Engineer: The target is holo-[acyl-carrier-protein] synthase from Eubacteriales: MDITDVFRFEKKLDGSNSAFFNKCFTEDEIRYCESATLLTKKAERYAARFAAKEAVGKALGTGLMSEGVGMQDIEVIKDDRGTPSVKLTGGALAHAEKIGMSSVSISLSHDGGMAGAYCVMLTEK

The starting binder is this nanobody: QVQLVESGGGLVQAGGSLRLSCAASGSTSGISTVGWYRQAPGKQRELVAVIYGGRYPRYADSVEGRSTISSDNAKNTVYLQLSSLKPEDTAVYYCNAVEDYDPDDDKEYGYWGQGTQVTVSS

Predicted starting complex, target first:
């Protein structure tokens, strides 16, 4: 499980920090997070996705920004029912294939100004 | 439905203090986060302080060390104490309340008050 401070994202959104968001999040993630109108809601969406990327990076055994695994290689998406899931590309996908990943699941939560993510990854080893 | 009413603004000399109140009424049980924002003439609205779950305060850099946000849950009221006021703090101060929803819920319920003027004279 990974946890991140929602206020970190409230401050970045209140300021001019577009480079950070463009570096860490995919265009589709930004579009979804920014579709909220309330600053707190945007911040919660971003914080949850940031926590999710960290959780998946740990599950891959690489962490983030190392071994070719970038923040944008781990994309949080929603299915038709609105349930969060993960799409792996680039270095994240390559590592998942190397370790024999058969499935990956995430769940997102927030409470008390903290956002959290939990990742379960199954392998065929 | 939630209604928010700010009060406690006014004219104060630089170096002085004010306590702003944000009183909530209506169906308030779902409110999780209350924030204070301010807007000076000709400027964009900016974050001042926020309290998560009525218990976890956070402050913008511009007011850190000279402000306190607190919650009185029995009165459904959030306070912002401002001290060491500067002319740059002159603005309309708004409170905002947000209901506790899953980050990925498509619905969002947020409420704004009409604001209270703070004027800091030099």
């Amino acid at each position: 499980m990974d946890i991140t401070d929602v206020f970190r994202f409230e401050k970045k959104l209140d300021g001019s920090n577009s480079a950070f968001f463009n570096k860490c999040f995919t265009e589709d993630e930004i579009r979804y997070c920014e579709s909220a109108t309330l600053l707190t809601k945007k911040a919660e969406r971003y914080a949850a996705r940031f926590a999710a990327k960290e959780a998946v990076g740990k599950a891959l055994g690489t962490g983030l920004m190392s071994e070719g695994v970038g923040m944008q290689d781990i994309e949080v998406i929603k299915d038709d029912r609105g349930t969060p899931s993960v799409k792996l590309t680039g270095g994240a996908l390559a590592h998942a294939e190397k370790i024999g990943m058969s499935s990956v699941s995430i769940s997102l939560s927030h409470d008390g100004g903290m956002a959290g993510a939990y990742c379960v990854m199954l392998t065929e080893k | 439905q939630v209604q928010l009413v700010e009060s406690g603004g006014g004219l104060v000399q630089a170096g002085g203090s004010l306590r702003l109140s944000c009183a909530a009424s209506g169906s308030t049980s779902g409110i999780s986060t209350v924030g204070w924002y301010r807007q000076a003439p000709g400027k964009q609205r900016e974050l001042v302080a926020v309290i998560y779950g009525g218990r976890y305060p956070r402050y913008a850099d511009s007011v850190e060390g000279r402000s306190t946000i607190s919650s009185d849950n029995a009165k459904n009221t959030v306070y912002l104490q401002l001290s060491s006021l500067k002319p740059e703090d002159t603005a309309v101060y708004y409170c905002n309340a947000v209901e506790d929803y899953d980050p990925d819920d498509d619905k969002e319920y947020g409420y704004w008050g009409q604001g209270t003027q703070v004027t800091v004279s030099s």

How does it sit?

Analyst: The structures and binding outcomes here are all predicted, not measured. Numbering runs sequentially along each chain, without an antibody scheme.

In the binder's CDR2 loop, Val50, Tyr52 and Arg58 gather around target Phe7, joined by framework Leu47. Tyr52 also hydrogen bonds to target Glu10, and Arg58 forms a salt bridge with target Asp5. In the acidic CDR3 loop, Asp104 pairs with target Arg49, while Glu108 lies against the target loop from Ala36 to Leu38.

Engineer: With that as the parent sequence, what does S32E do?

Analyst: It is predicted to leave binding about the same, so it is not kept. Ser32, in CDR1, has no consistent partner. Glutamate brings a negative charge near target Asp111, with no apparent net cost.

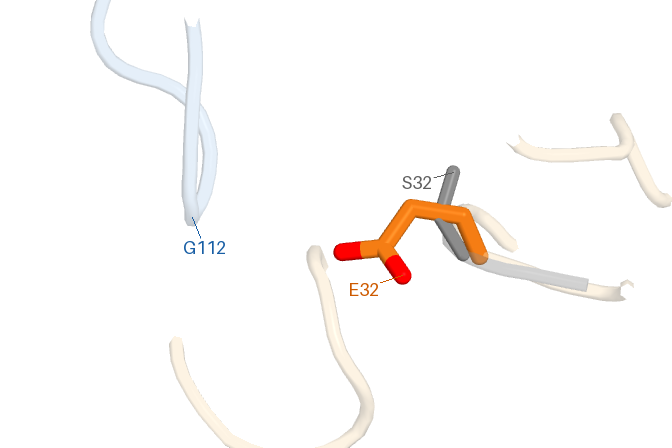
S32E near target Gly112, with the old side chain gray, the new one orange and the target blue. Here and below, any dashes link polar atoms that lie close in one sampled model; the description keeps to bonds found in a majority of the models.

Engineer: What about Y52W+D104S?

Analyst: This mutant is predicted to bind far more weakly and is dropped. It has no reliable modelled position, so its contacts cannot be read. Tryptophan lacks the hydroxyl that binder Tyr52 can offer target Glu10, and serine cannot replace binder Asp104's salt bridge to target Arg49. Either could be responsible.

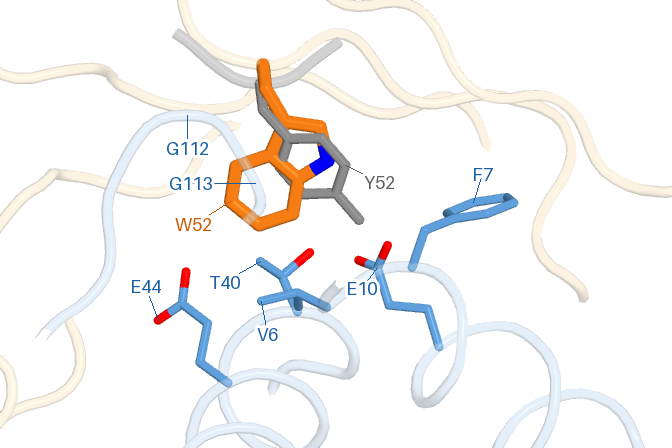
Y52W with target Val6, Phe7, Glu10, Gly112 and Gly113.

Engineer: And Y59E+D102N?

Analyst: Predicted binding hardly moves, and the parent sequence stays. Before and after, CDR2 position 59 only grazes target Phe7, and CDR3 position 102 only brushes target Lys41 and His110. Such marginal positions plausibly tolerate a change of charge.

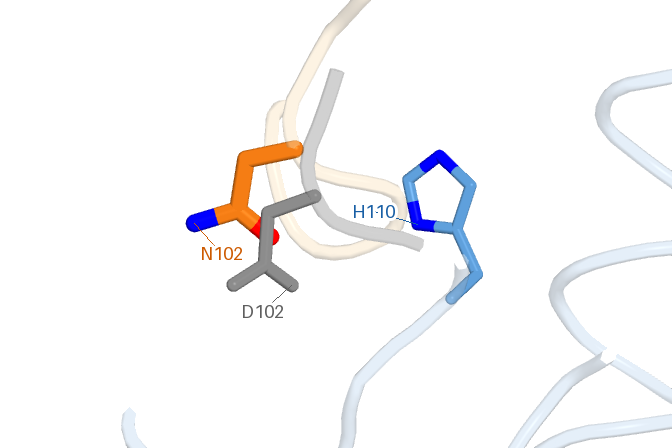
D102N beside target His110.

Engineer: How does G53N fare?

Analyst: It is predicted to boost binding and joins the parent sequence. Gly53 in CDR2 makes no lasting contact, whereas asparagine hydrogen bonds to target Asp111. An amide is a good donor to a carboxylate, which likely explains the gain. Elsewhere, binder Tyr101 gains a hydrogen bond to the backbone of target Lys41, and binder Tyr52 leaves target Val6.

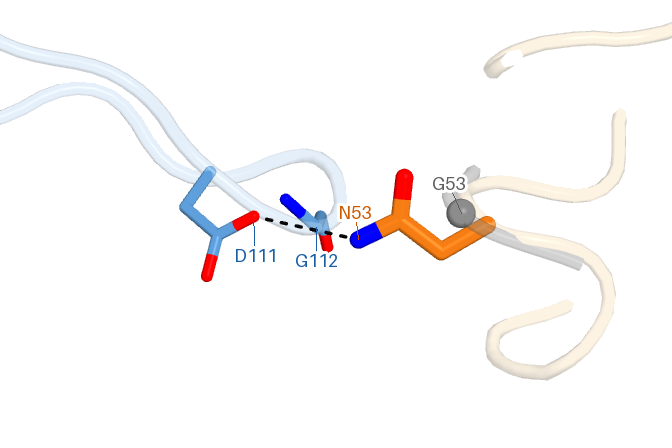
G53N with target Asp111 and Gly112.

Engineer: On that background, what comes of S32E+Y109E?

Analyst: The pair is predicted to bind more tightly, and both are carried forward. Binder Glu32 now hydrogen bonds to target His110, despite lying near the acidic Glu44 and Asp111. Binder Asp100 also gains a bond to that histidine. CDR3 position 109 stays at the fringe of target Leu38. The new bonds may help, but neither mutation can take the credit: S32E alone is neutral in the starting design, and here both Asn53 and Glu109 accompany it.

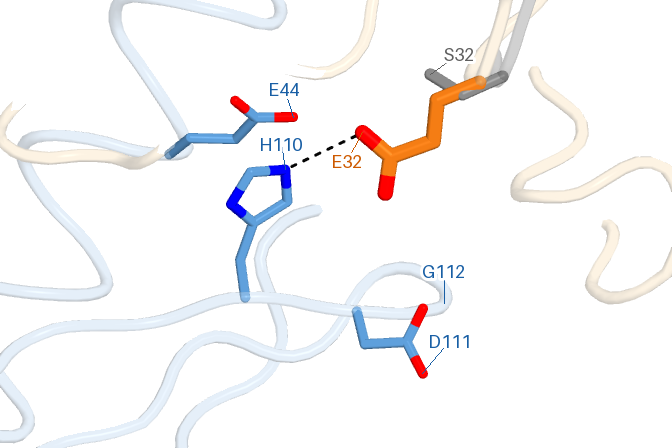
S32E among target Glu44, His110, Asp111 and Gly112.

Engineer: What happens with E32Q+E108Y?

Analyst: It is predicted to diminish binding greatly, so neither is kept. Binder Glu108 fits against target Ala36, Thr37, Leu38 and Lys41, hydrogen bonding to the Thr37 side chain and the backbone of Thr37 and Leu38. Tyrosine retains only the Lys41 contact. A carboxylate suits exposed backbone amides in a way that a bulky ring probably cannot. Binder Gln32 also loses the bond to target His110, so the cost may be shared.

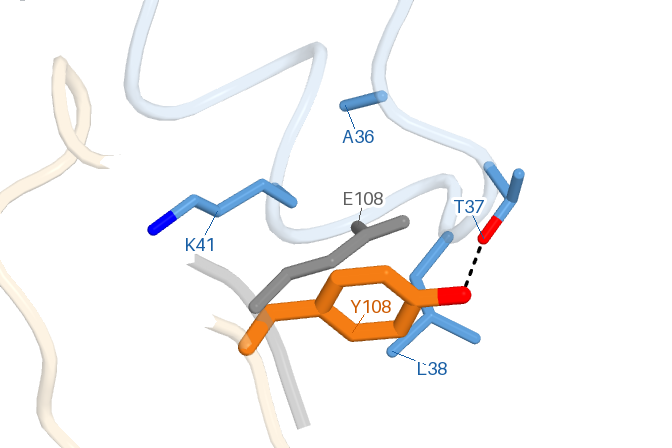
E108Y with target Ala36, Thr37, Leu38 and Lys41.

Engineer: And V50K+Y101F?

Analyst: Much weaker binding is predicted, and the parent sequence stands. Binder Lys50 keeps valine's contact with target Phe7, adding a salt bridge to Glu10 and a hydrogen bond to Thr40. But binder Tyr52 loses its hold on Phe7 and Glu10, and binder Thr33 leaves Thr40, so lysine may be taking its neighbours' partners. In CDR3, position 101 moves its backbone bond from target Lys41 to His110, which could also matter.

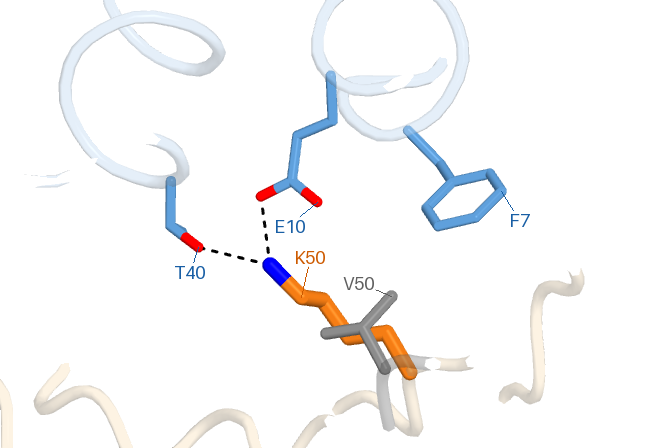
V50K with target Phe7, Glu10 and Thr40.

Engineer: What about Y56S+R58K, both in CDR2?

Analyst: The mutant is predicted to bind far more weakly and is set aside. Lysine preserves arginine's salt bridge to target Asp5 and its contact with Phe7. Serine, however, scarcely reaches target Gly112, where the tyrosine rests, and binder Asn53 loses its bond to target Asp111. A broad ring lying over glycine may steady this loop, though a cost from R58K cannot be excluded.

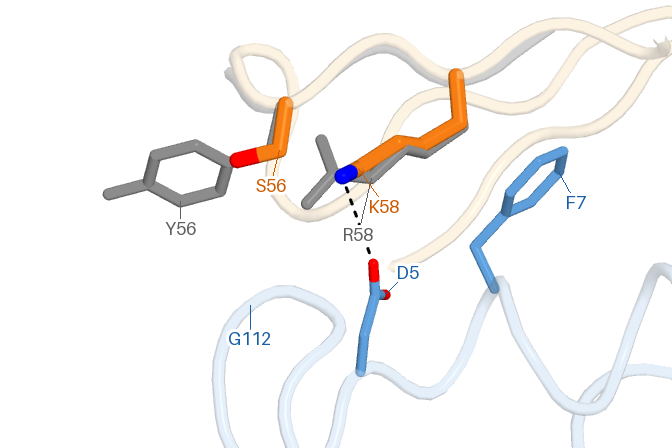
Y56S+R58K with target Asp5, Phe7 and Gly112.

Engineer: How about D102P+D106P in CDR3?

Analyst: Together they are predicted to boost binding, and both enter the parent sequence. Position 102 gives up its backbone bond to target Lys41. Position 106 keeps its backbone bond to target Arg45 but loses a hydrogen bond to target Tyr32 and a salt bridge to Lys78. Binder Asp104 now pairs with that lysine and rests against that tyrosine, while binder Val98 meets target Lys41. Proline restricts the backbone, so the pair may hold the loop in a favorable shape. The gain comes even though binder Glu32 loses its bond to target His110.

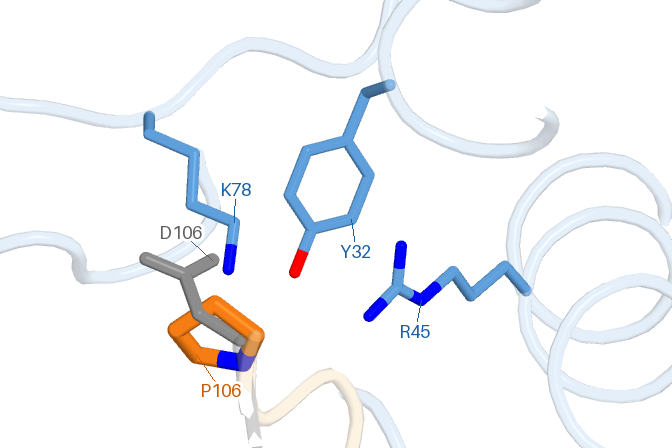
D106P with target Tyr32, Arg45 and Lys78.

Engineer: What does Y59E do by itself here?

Analyst: Binding is predicted to be essentially unchanged, so tyrosine stays. Either side chain only skims target Phe7, consistent with a position at the edge of the interface.

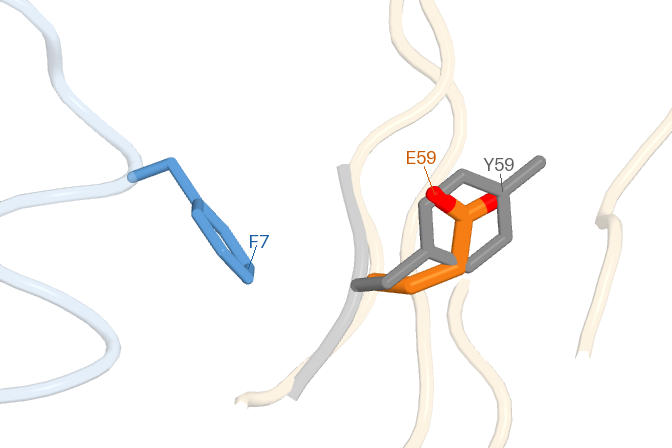
Y59E near target Phe7.

Engineer: And N53G+D104F?

Analyst: That combination is predicted to diminish binding sharply and is discarded. Glycine removes the bond to target Asp111. Binder Phe104 touches target Ile77, Lys78, Thr83, Pro84 and Leu108, but forfeits aspartate's salt bridges to Arg49 and Lys78. The added packing apparently cannot make up for the polar contacts lost at the two sites.

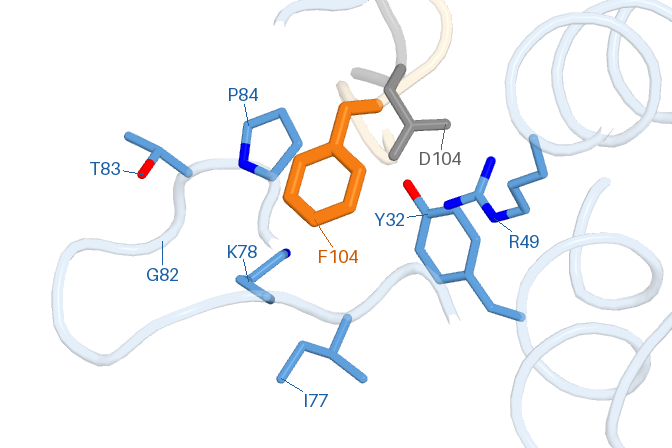
D104F with target Tyr32, Arg49, Ile77, Lys78, Thr83 and Pro84.

Engineer: What is the call on E32R+R58W?

Analyst: It is predicted to bind much more weakly, leaving the parent sequence in place. Binder Arg32 turns a like-charge encounter with target Glu44 into a salt bridge. Binder Trp58, though, lies against target Phe7 and Glu10 without arginine's bridge to Asp5. Binder Thr33, Tyr37 and Leu47 also lose their respective contacts with target Thr40, Leu39 and Phe7. The large ring may unsettle this face, but the mutations' effects cannot be separated.

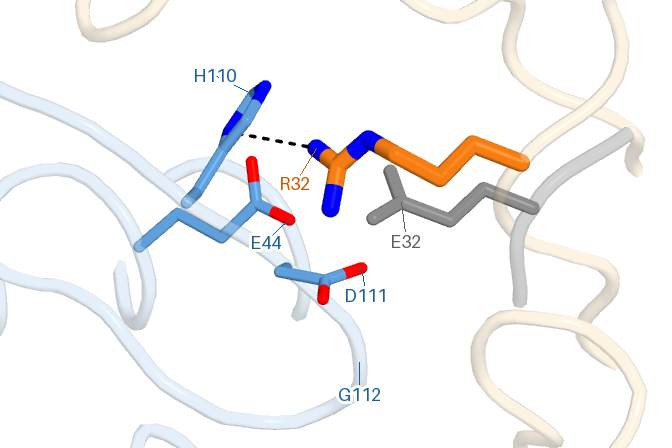
E32R among target Glu44, His110, Asp111 and Gly112.

Engineer: How does Y56L+D104S compare?

Analyst: Predicted binding falls a long way, and neither mutation is retained. Leucine only brushes target Gly112, where tyrosine lies snugly. Binder Ser104 has no persistent contact, losing aspartate's salt bridges, packing and backbone bonds, and neighbouring Asp105 loses its backbone bond to target Arg45. This suggests that part of CDR3 loosens, alongside the loss in CDR2.

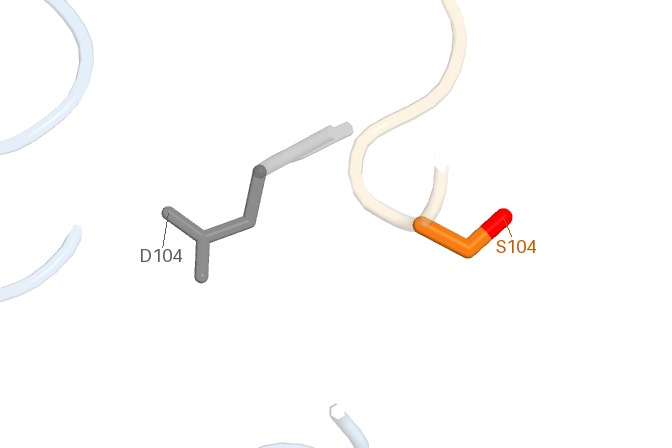
D104S, with the old binder laid onto the new pose and no target residue close enough to draw.

Engineer: What about N53G+G110S?

Analyst: This pair is predicted to diminish binding substantially and is not adopted. In CDR3, serine settles against target Leu38, which glycine hardly reaches, but binder Val98 loses contact with that leucine and with target Lys41. Binder position 53 again loses its bond to target Asp111. Since G53N helps on its own, reversing it probably contributes.

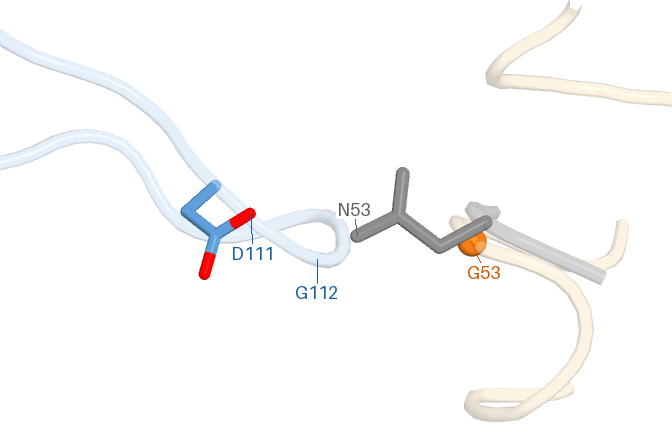
N53G with target Asp111 and Gly112.

Engineer: And E32D+Y52Q?

Analyst: The prediction is far weaker binding, so the parent sequence holds. Binder Asp32 remains near the like charge of target Glu44. Binder Gln52 keeps only target Gly113, giving up tyrosine's packing against Phe7 and Gly112 and its hydrogen bond to Glu10. Binder Asn53 also parts from target Asp111. Losing the ring seems the likelier cause, though it is not isolated.

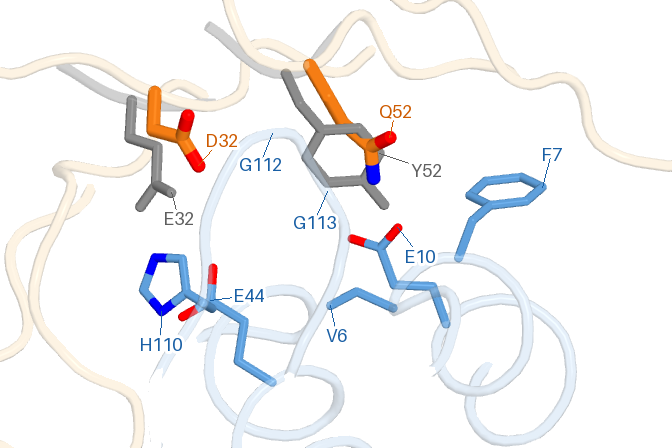
E32D+Y52Q with target Phe7, Glu10, Glu44, His110, Gly112 and Gly113.

Engineer: What does T28I do?

Analyst: It makes no appreciable difference to predicted binding and is left out. Neither threonine nor isoleucine at this CDR1 position engages the target consistently.

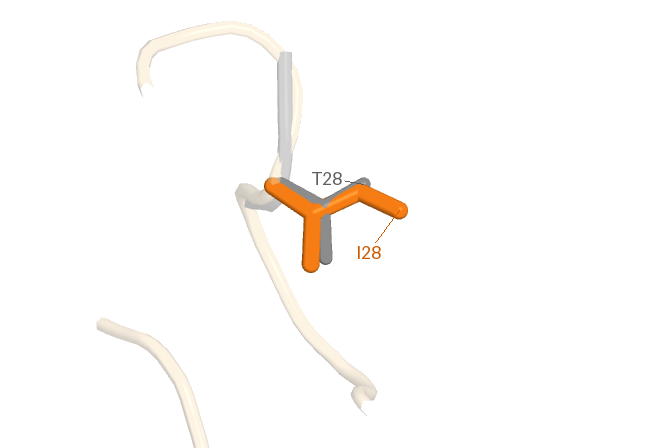
T28I, with no target residue close enough to draw.

Engineer: Which design comes out best overall?

Analyst: The one carrying S32E+G53N+D102P+D106P+Y109E. It is predicted to bind far more tightly than the start, with a confidently modelled interface. Its sequence is: QVQLVESGGGLVQAGGSLRLSCAASGSTSGIETVGWYRQAPGKQRELVAVIYNGRYPRYADSVEGRSTISSDNAKNTVYLQLSSLKPEDTAVYYCNAVEDYPPDDPKEEGYWGQGTQVTVSS

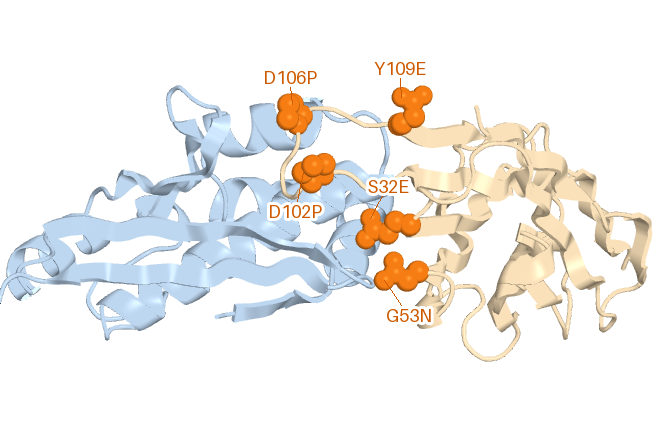
The whole final complex, with the target pale blue, the binder pale orange and side chains that differ from the start as orange spheres.

Engineer: So what does this target want from a binder?

Analyst: Around target Phe7, the predictions favor hydrophobic packing from binder Leu47 and Val50, a tyrosine at 52 that also bonds to target Glu10, and arginine at 58 facing target Asp5. They favor a ring at binder 56 over target Gly112 and an amide at 53 for target Asp111, the only gain traced to a single mutation.

In CDR3, they favor carboxylates at 104, for target Arg49 and Lys78, and at 108, for target Thr37 and Leu38, with prolines at 102 and 106 as a pair. Binder positions 28 and 59 tolerate the substitutions tried.

They argue against removing those rings, the amide or those carboxylates, and against adding bulk or a salt bridge at the expense of neighbouring contacts. Those warnings come from paired mutations, so each position's share remains an inference.